Designing a minibinder against a MerR family transcriptional regulator

The target was a transcriptional regulator of the MerR family, a group of bacterial DNA-binding proteins. The site was a mostly helical surface where arginines lay among tyrosines and aliphatic side chains.

Target sequence: MRISMMARRTGVSRRLLRYYEEQSLLRPTRLANGYREYSDSDVVAVRNIRAMLAAGLSTVAIARLIDCFHDDDQEIVPASCPELINSLNRERARVAEAISDLRASQQALDALFAAAMRVSTDPETTAEMGSTSHLIHPGGSPDFLEENGAIS

Starting binder: SNQAIFKKLLKKAVKEGSAESLDELMDKALEYELTKEELKKIFQEVLEEMKAAGMSSDSIEEYVNFTKFQVENYEEEMKEYRKKKGLSN

Modelled complex:
Amino acid sequence: MRISMMARRTGVSRRLLRYYEEQSLLRPTRLANGYREYSDSDVVAVRNIRAMLAAGLSTVAIARLIDCFHDDDQEIVPASCPELINSLNRERARVAEAISDLRASQQALDALFAAAMRVSTDPETTAEMGSTSHLIHPGGSPDFLEENGAIS
Amino acid sequence: SNQAIFKKLLKKAVKEGSAESLDELMDKALEYELTKEELKKIFQEVLEEMKAAGMSSDSIEEYVNFTKFQVENYEEEMKEYRKKKGLSN
Repeated sequence: MRISMMARRTGVSRRLLRYYEEQSLLRPTRLANGYREYSDSDVVAVRNIRAMLAAGLSTVAIARLIDCFHDDDQEIVPASCPELINSLNRERARVAEAISDLRASQQALDALFAAAMRVSTDPETTAEMGSTSHLIHPGGSPDFLEENGAIS
Repeated sequence: SNQAIFKKLLKKAVKEGSAESLDELMDKALEYELTKEELKKIFQEVLEEMKAAGMSSDSIEEYVNFTKFQVENYEEEMKEYRKKKGLSN
């Protein structure tokens, strides 16, 4: 597929796709006319690059990770890339903290909403402001946070 | 000014630390029709602020790599932008 279709498929701008190629993160086939041709495996590669960038890895670090996969014939060996592993662990900890903070904020908002709904539906009394039994299921839990531990 | 607004947005995107956030700002640079020299100046000013704030060497390196690439490609991007808007004739 050409670069415009690749951008639509991945949600990554043409500018950023060229940047990834410049940084050696992506290696599309070059046609005889010089145009880039992307495969379905390139779509997967872009998704992995986006996940690693979102985790706080630099393009340099991602390029080293790719090289680590080639070390010992297709397996990453932690001892061969200690600085990258430490960087990954640091970013994993940062993300876990952000998730914990967002969960605390969601819990606080759910409690405030439940209290507001009790006041709105009880025109006489506000003595039970601390109870949330009236709004047992104010919304779905963010279960994706518990499941995201299985997705890299 | 458009330059001041762009610089403010750039500083915010740098704090977020994602290449996608920085890339999205390039659409603003094109929309504001910043010159290549204005863009380079703003990128350099923010770089100096990142260093003064003690940002990590990895963040600074990524910023430098990204901004260098963007400056090198900016005039071609502007030509394509104007062509799409019917302004490049």

The 89-residue binder faced this site with its second and fourth helices. Each trial was compared with the template, the best design up to that point. All structures and binding effects were computed, and nothing was measured at the bench.

Trial 1 combined F69T and K84E in helix 4. F69 had rested against the target's R18, Y19 and E22, while K84 lay near the like-charged R14. The pair was predicted to diminish binding and was dropped. T69 no longer reached R18, and E84 only grazed R14, so the smaller side chain probably gave up packing that the charge reversal did not repay.

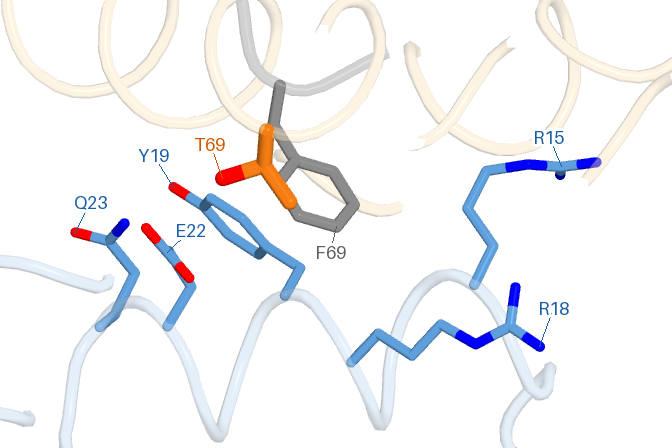
F69T near the target's R18, Y19 and E22, with the old side chain gray, the new one orange and target residues blue. Throughout, dashed lines are the polar contacts of just the one model drawn; the text counts only contacts that most of the models share.

Trial 2 introduced G54K at a loop position without lasting target contact. Predicted binding was boosted, and this design became the template. K54 also made no lasting contact, but the binder's E61 now met the target's V60, and its N65 hydrogen-bonded to Q23. Any benefit was presumably indirect, perhaps through the placement of helix 4.

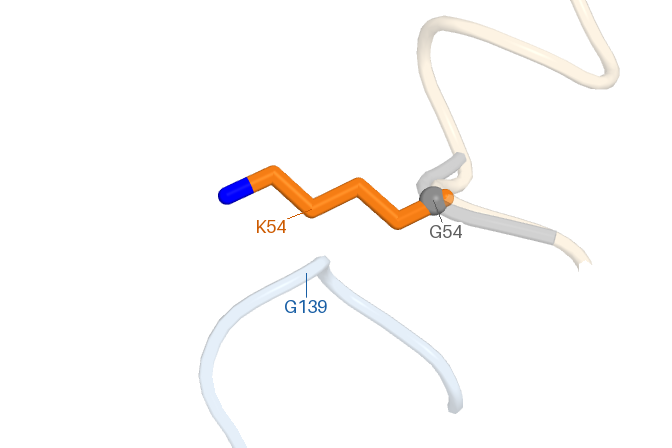
G54K with the target's G139, the old binder overlaid on the new pose.

Trial 3 paired A19V in helix 2 with E72K in helix 4. A19 had only brushed the target's L16, and E72 sat near the like-charged E22. Together they were predicted to boost binding, and both joined the template. V19 nestled among the target's L16, Y19, L53 and T59, while K72 formed a salt bridge with E22. The binder's D58 also gained a bridge to R64. Fuller hydrophobic packing and the exchange of repulsion for attraction were both plausible causes.

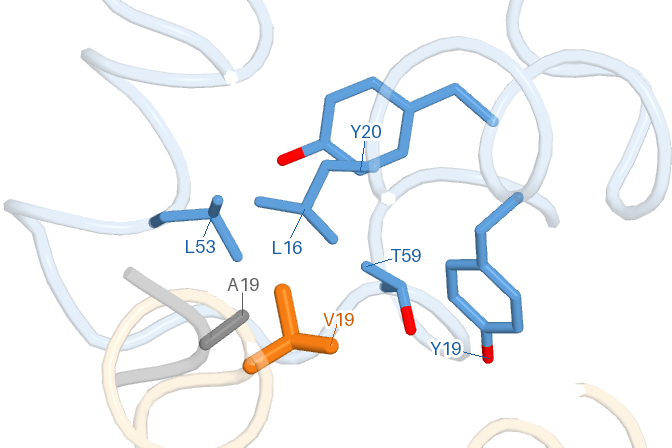
A19V among the target's L16, Y19, Y20, L53 and T59.

Trial 4 made D27N in helix 2, where the aspartate had a salt bridge to the target's R15, and S88P near the C-terminus, clear of the target. Predicted binding was essentially unchanged, so the template stood. N27 hydrogen-bonded to R15, apparently an adequate replacement, and P88 remained out of contact.

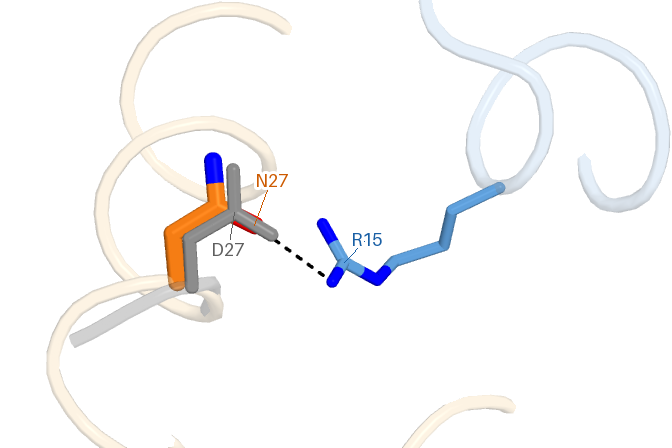
D27N beside the target's R15.

Trial 5 placed E33Q in a loop, at a residue with no persistent target contact. No appreciable change in binding was predicted, and it was not retained. The glutamine likewise stayed off the interface.

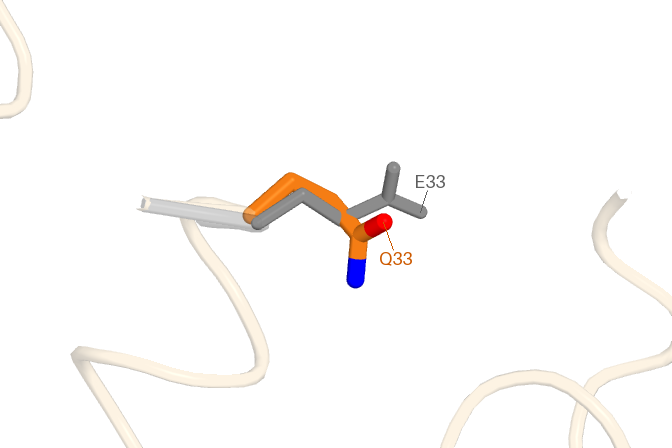
E33Q, with no target residue close enough to draw.

Trial 6 tested D27N alone, again replacing a salt bridge to the target's R15. Predicted binding held level, and the template was kept. The amide again hydrogen-bonded to R15, suggesting that this charge was dispensable.

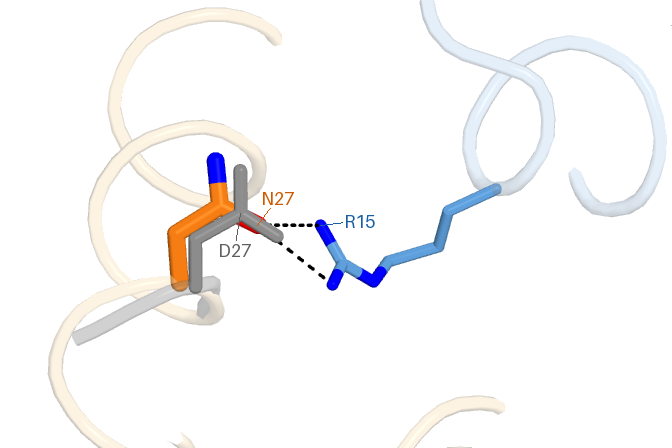
D27N and the target's R15.

Trial 7 made F66R in helix 4, where phenylalanine had lain against the target's Y19 and shared a backbone hydrogen bond with it. This was predicted to diminish binding sharply and was rejected. R66 still touched Y19 but lost that bond and brought positive charge near R15. Repulsion may have unsettled the interface, since the binder's V19 also parted from L16 and T59.

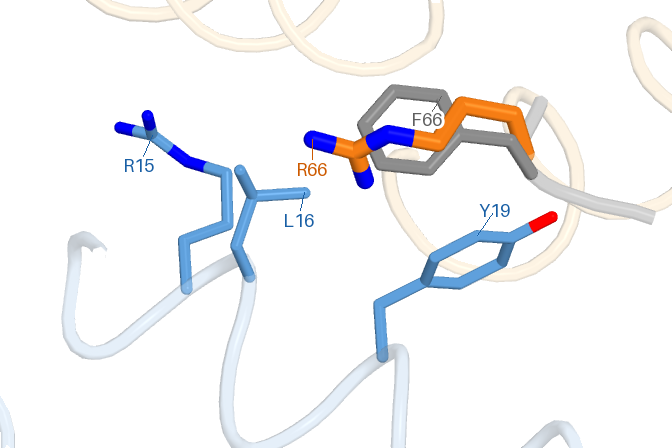
F66R near the target's R15, L16 and Y19.

Trial 8 made D23Q in helix 2. The aspartate had hydrogen-bonded to the target's S13, touched L16, and held R15 by a salt bridge and a backbone hydrogen bond. Predicted binding was greatly diminished, and D23 stayed. Glutamine preserved hydrogen bonding and packing but not the salt bridge, which pointed to the charge as important, although the extra length may also have mattered.

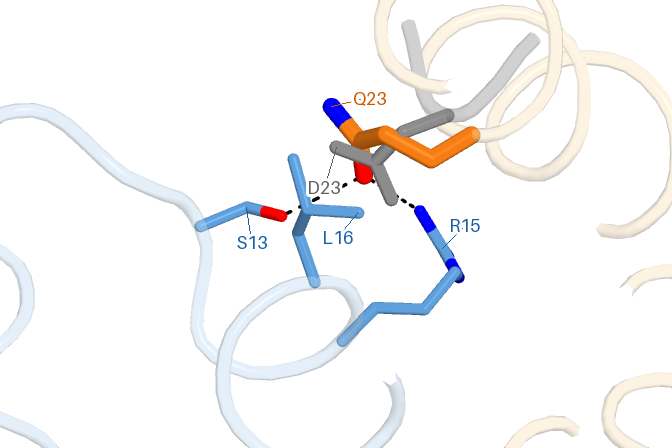
D23Q beside the target's S13, R15 and L16.

Trial 9 joined E20N in helix 2 to D58W in helix 4. E20 had bridged to the target's R50 and touched L53, while D58 had bridged to R64 and touched V60. The combination was predicted to diminish binding and was discarded. N20 made only glancing contacts, and W58 spread across V60, A61, R64 and E91. The broader packing seemingly could not offset the lost salt bridges.

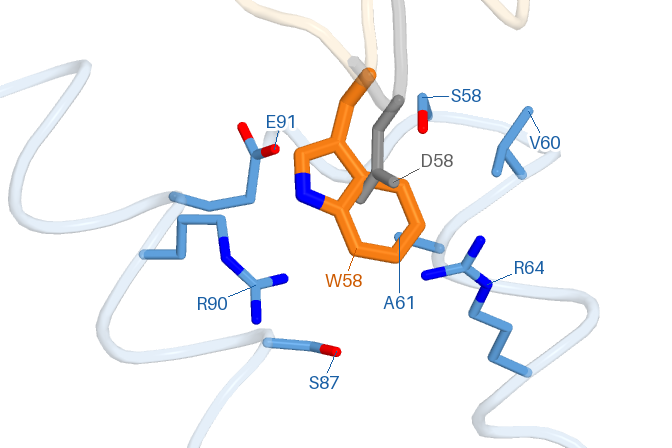
D58W near the target's V60, A61, R64 and E91.

Trial 10 combined E20M and D23N, replacing the acids paired with the target's R50 and R15. Diminished binding was predicted, and neither was kept. M20 still touched L53, and N23 hydrogen-bonded to S13 and R15, but neither neutral residue could form a salt bridge. Either loss could have been responsible.

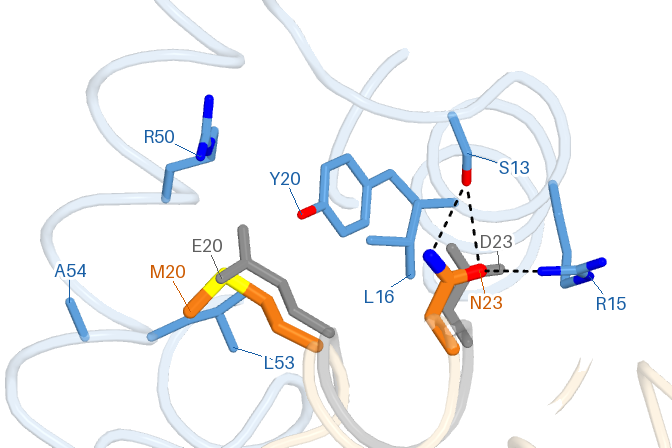
D23N and E20M near the target's S13, R15, R50 and L53.

Trial 11 made F66V and K84D, at residues that had lain against the target's Y19 and near R14, respectively. The pair, predicted to diminish binding, was set aside. V66 touched Y19 without the backbone hydrogen bond, D84 found no partner, and the binder's V19 and E20 left L53. Valine may have been a poor stand-in for the ring, though its effect was not isolated.

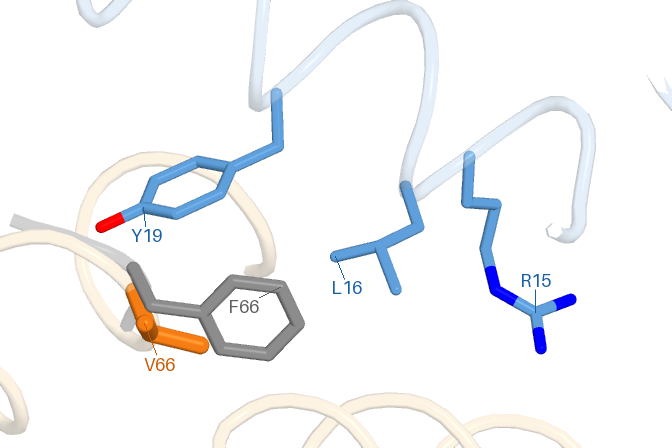
F66V near the target's R15, L16 and Y19.

Trial 12 introduced M26Q in helix 2, where methionine had leaned against the target's R15. Binding was predicted to stay about the same, and the template stood. Glutamine, similar in length and flexibility, made the same contact.

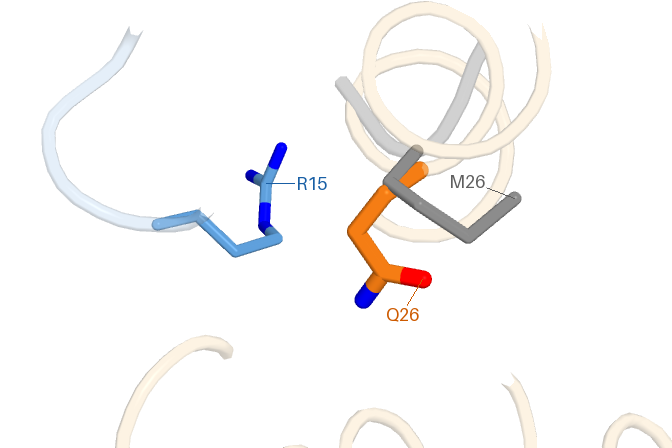
M26Q beside the target's R15.

Trial 13 made M26Y and D58Y, replacing the methionine beside the target's R15 and the aspartate that met V60 and R64. These were predicted to diminish binding substantially and were rejected. Y26 still touched R15, and Y58 covered V60, A61 and R64. As with tryptophan, the salt bridge to R64 was lost, a plausible cost, but the bulk of Y26 may have contributed.

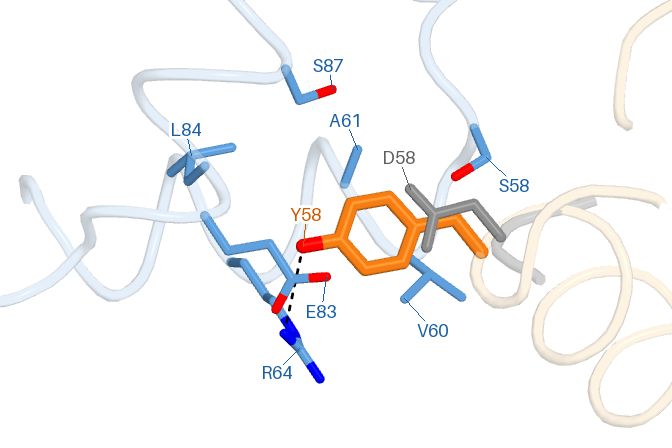
D58Y near the target's V60, A61 and R64.

Trial 14 paired E20D with M26D. E20 had engaged the target's R50 and L53, and M26 its R15. Predicted binding was diminished, so both were dropped. D20 kept the bridge to R50 and D26 added one to R15, yet D20 fell short of L53 and the binder's V19 left T59. Charge pairing apparently did not compensate for poorer packing, and aspartate's low helix propensity may have added a cost.

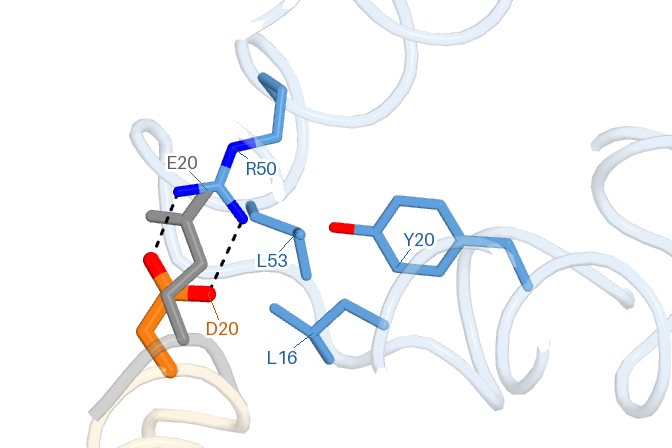
E20D near the target's L16, Y20, R50 and L53.

Trial 15 combined D23N, at the acid bound to the target's S13 and R15, with F69Y, at the ring covering R18, Y19 and E22. The prediction was for severely diminished binding, and the template was unchanged. Y69 kept the same neighbors, but N23 lacked the salt bridge to R15, and the binder's K72 lost its bridge to E22. The result again implicated the charge at position 23, without clearing the tyrosine.

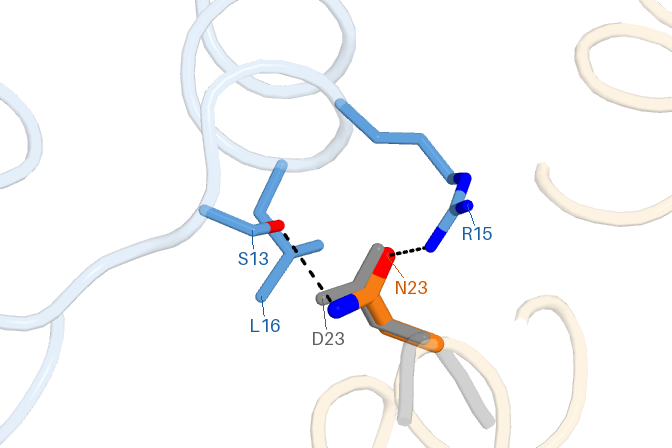
D23N beside the target's S13, R15 and L16.

Trial 16 made E61T and E62K in helix 4. E61 had touched the target's V60, while E62 lay against S58 and hydrogen-bonded to the side chain and backbone of T59. The pair was predicted to diminish binding markedly and was discarded. T61 lost contact, K62 merely skimmed the target's Y19, and the binder's V19 lost much of its packing. Lysine cannot accept hydrogen bonds as a carboxylate does, making E62K the likelier cause.

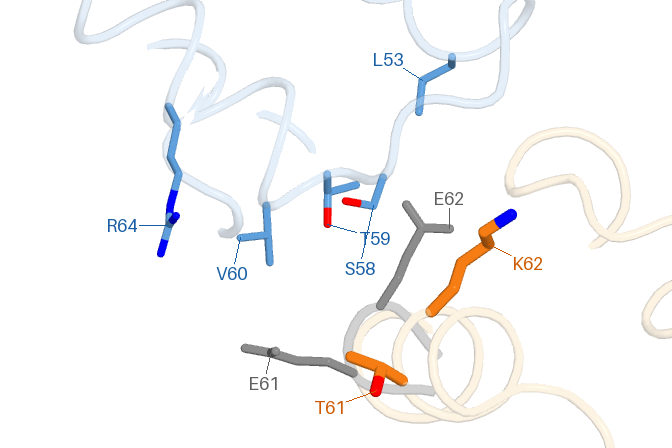
E62K and E61T near the target's S58, T59 and V60.

Trial 17 combined E20F with M26Q, at residues that had contacted the target's R50 and L53, and its R15, respectively. Binding was predicted to diminish, and neither was adopted. F20 lay against L16, R50 and L53 without a salt bridge, while Q26 still touched R15. Because M26Q alone had been neutral, E20F was probably responsible.

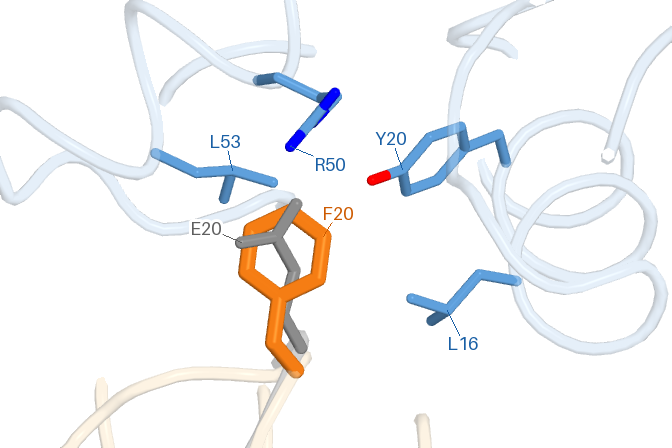
E20F near the target's L16, Y20, R50 and L53.

The best design was therefore that of trial 3, carrying G54K, A19V and E72K. It was predicted to bind far better than the starting design, with a confidently modelled interface.

Final binder: SNQAIFKKLLKKAVKEGSVESLDELMDKALEYELTKEELKKIFQEVLEEMKAAKMSSDSIEEYVNFTKFQVKNYEEEMKEYRKKKGLSN

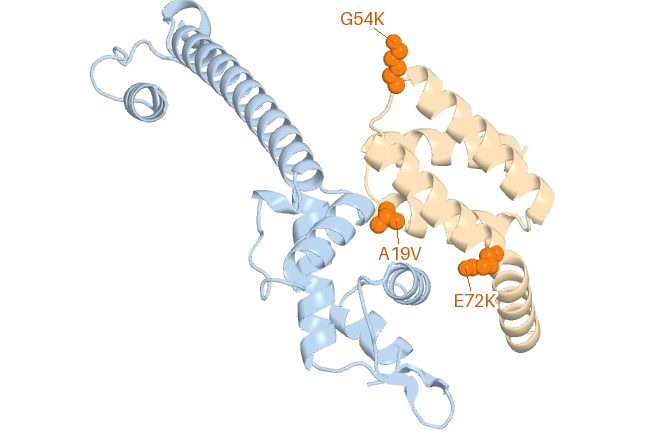
The final complex, with the target pale blue, the binder pale orange and side chains differing from the start as orange spheres.

Overall, the predictions favored a compact hydrophobic contact surrounded by well-placed charges. On the binder, they favored valine at 19 against the target's L16, Y19, L53 and T59, and phenylalanines at 66 and 69 against its Y19. The preferred acids were D23 for the target's R15, E20 for R50 and L53, E62 for T59, and D58 for R64, with a lysine at 72 facing E22. Lysine at loop position 54 appeared to help indirectly. The clearest single-substitution evidence concerned D23 and F66, while most other preferences rested on paired changes.

Binder positions 26, 27 and 33 tolerated similarly sized amides. The predictions argued against neutralizing D23, placing positive charge at 62 or 66, shrinking the phenylalanines, shortening E20, or trading the acids at 20 and 58 for aromatic bulk.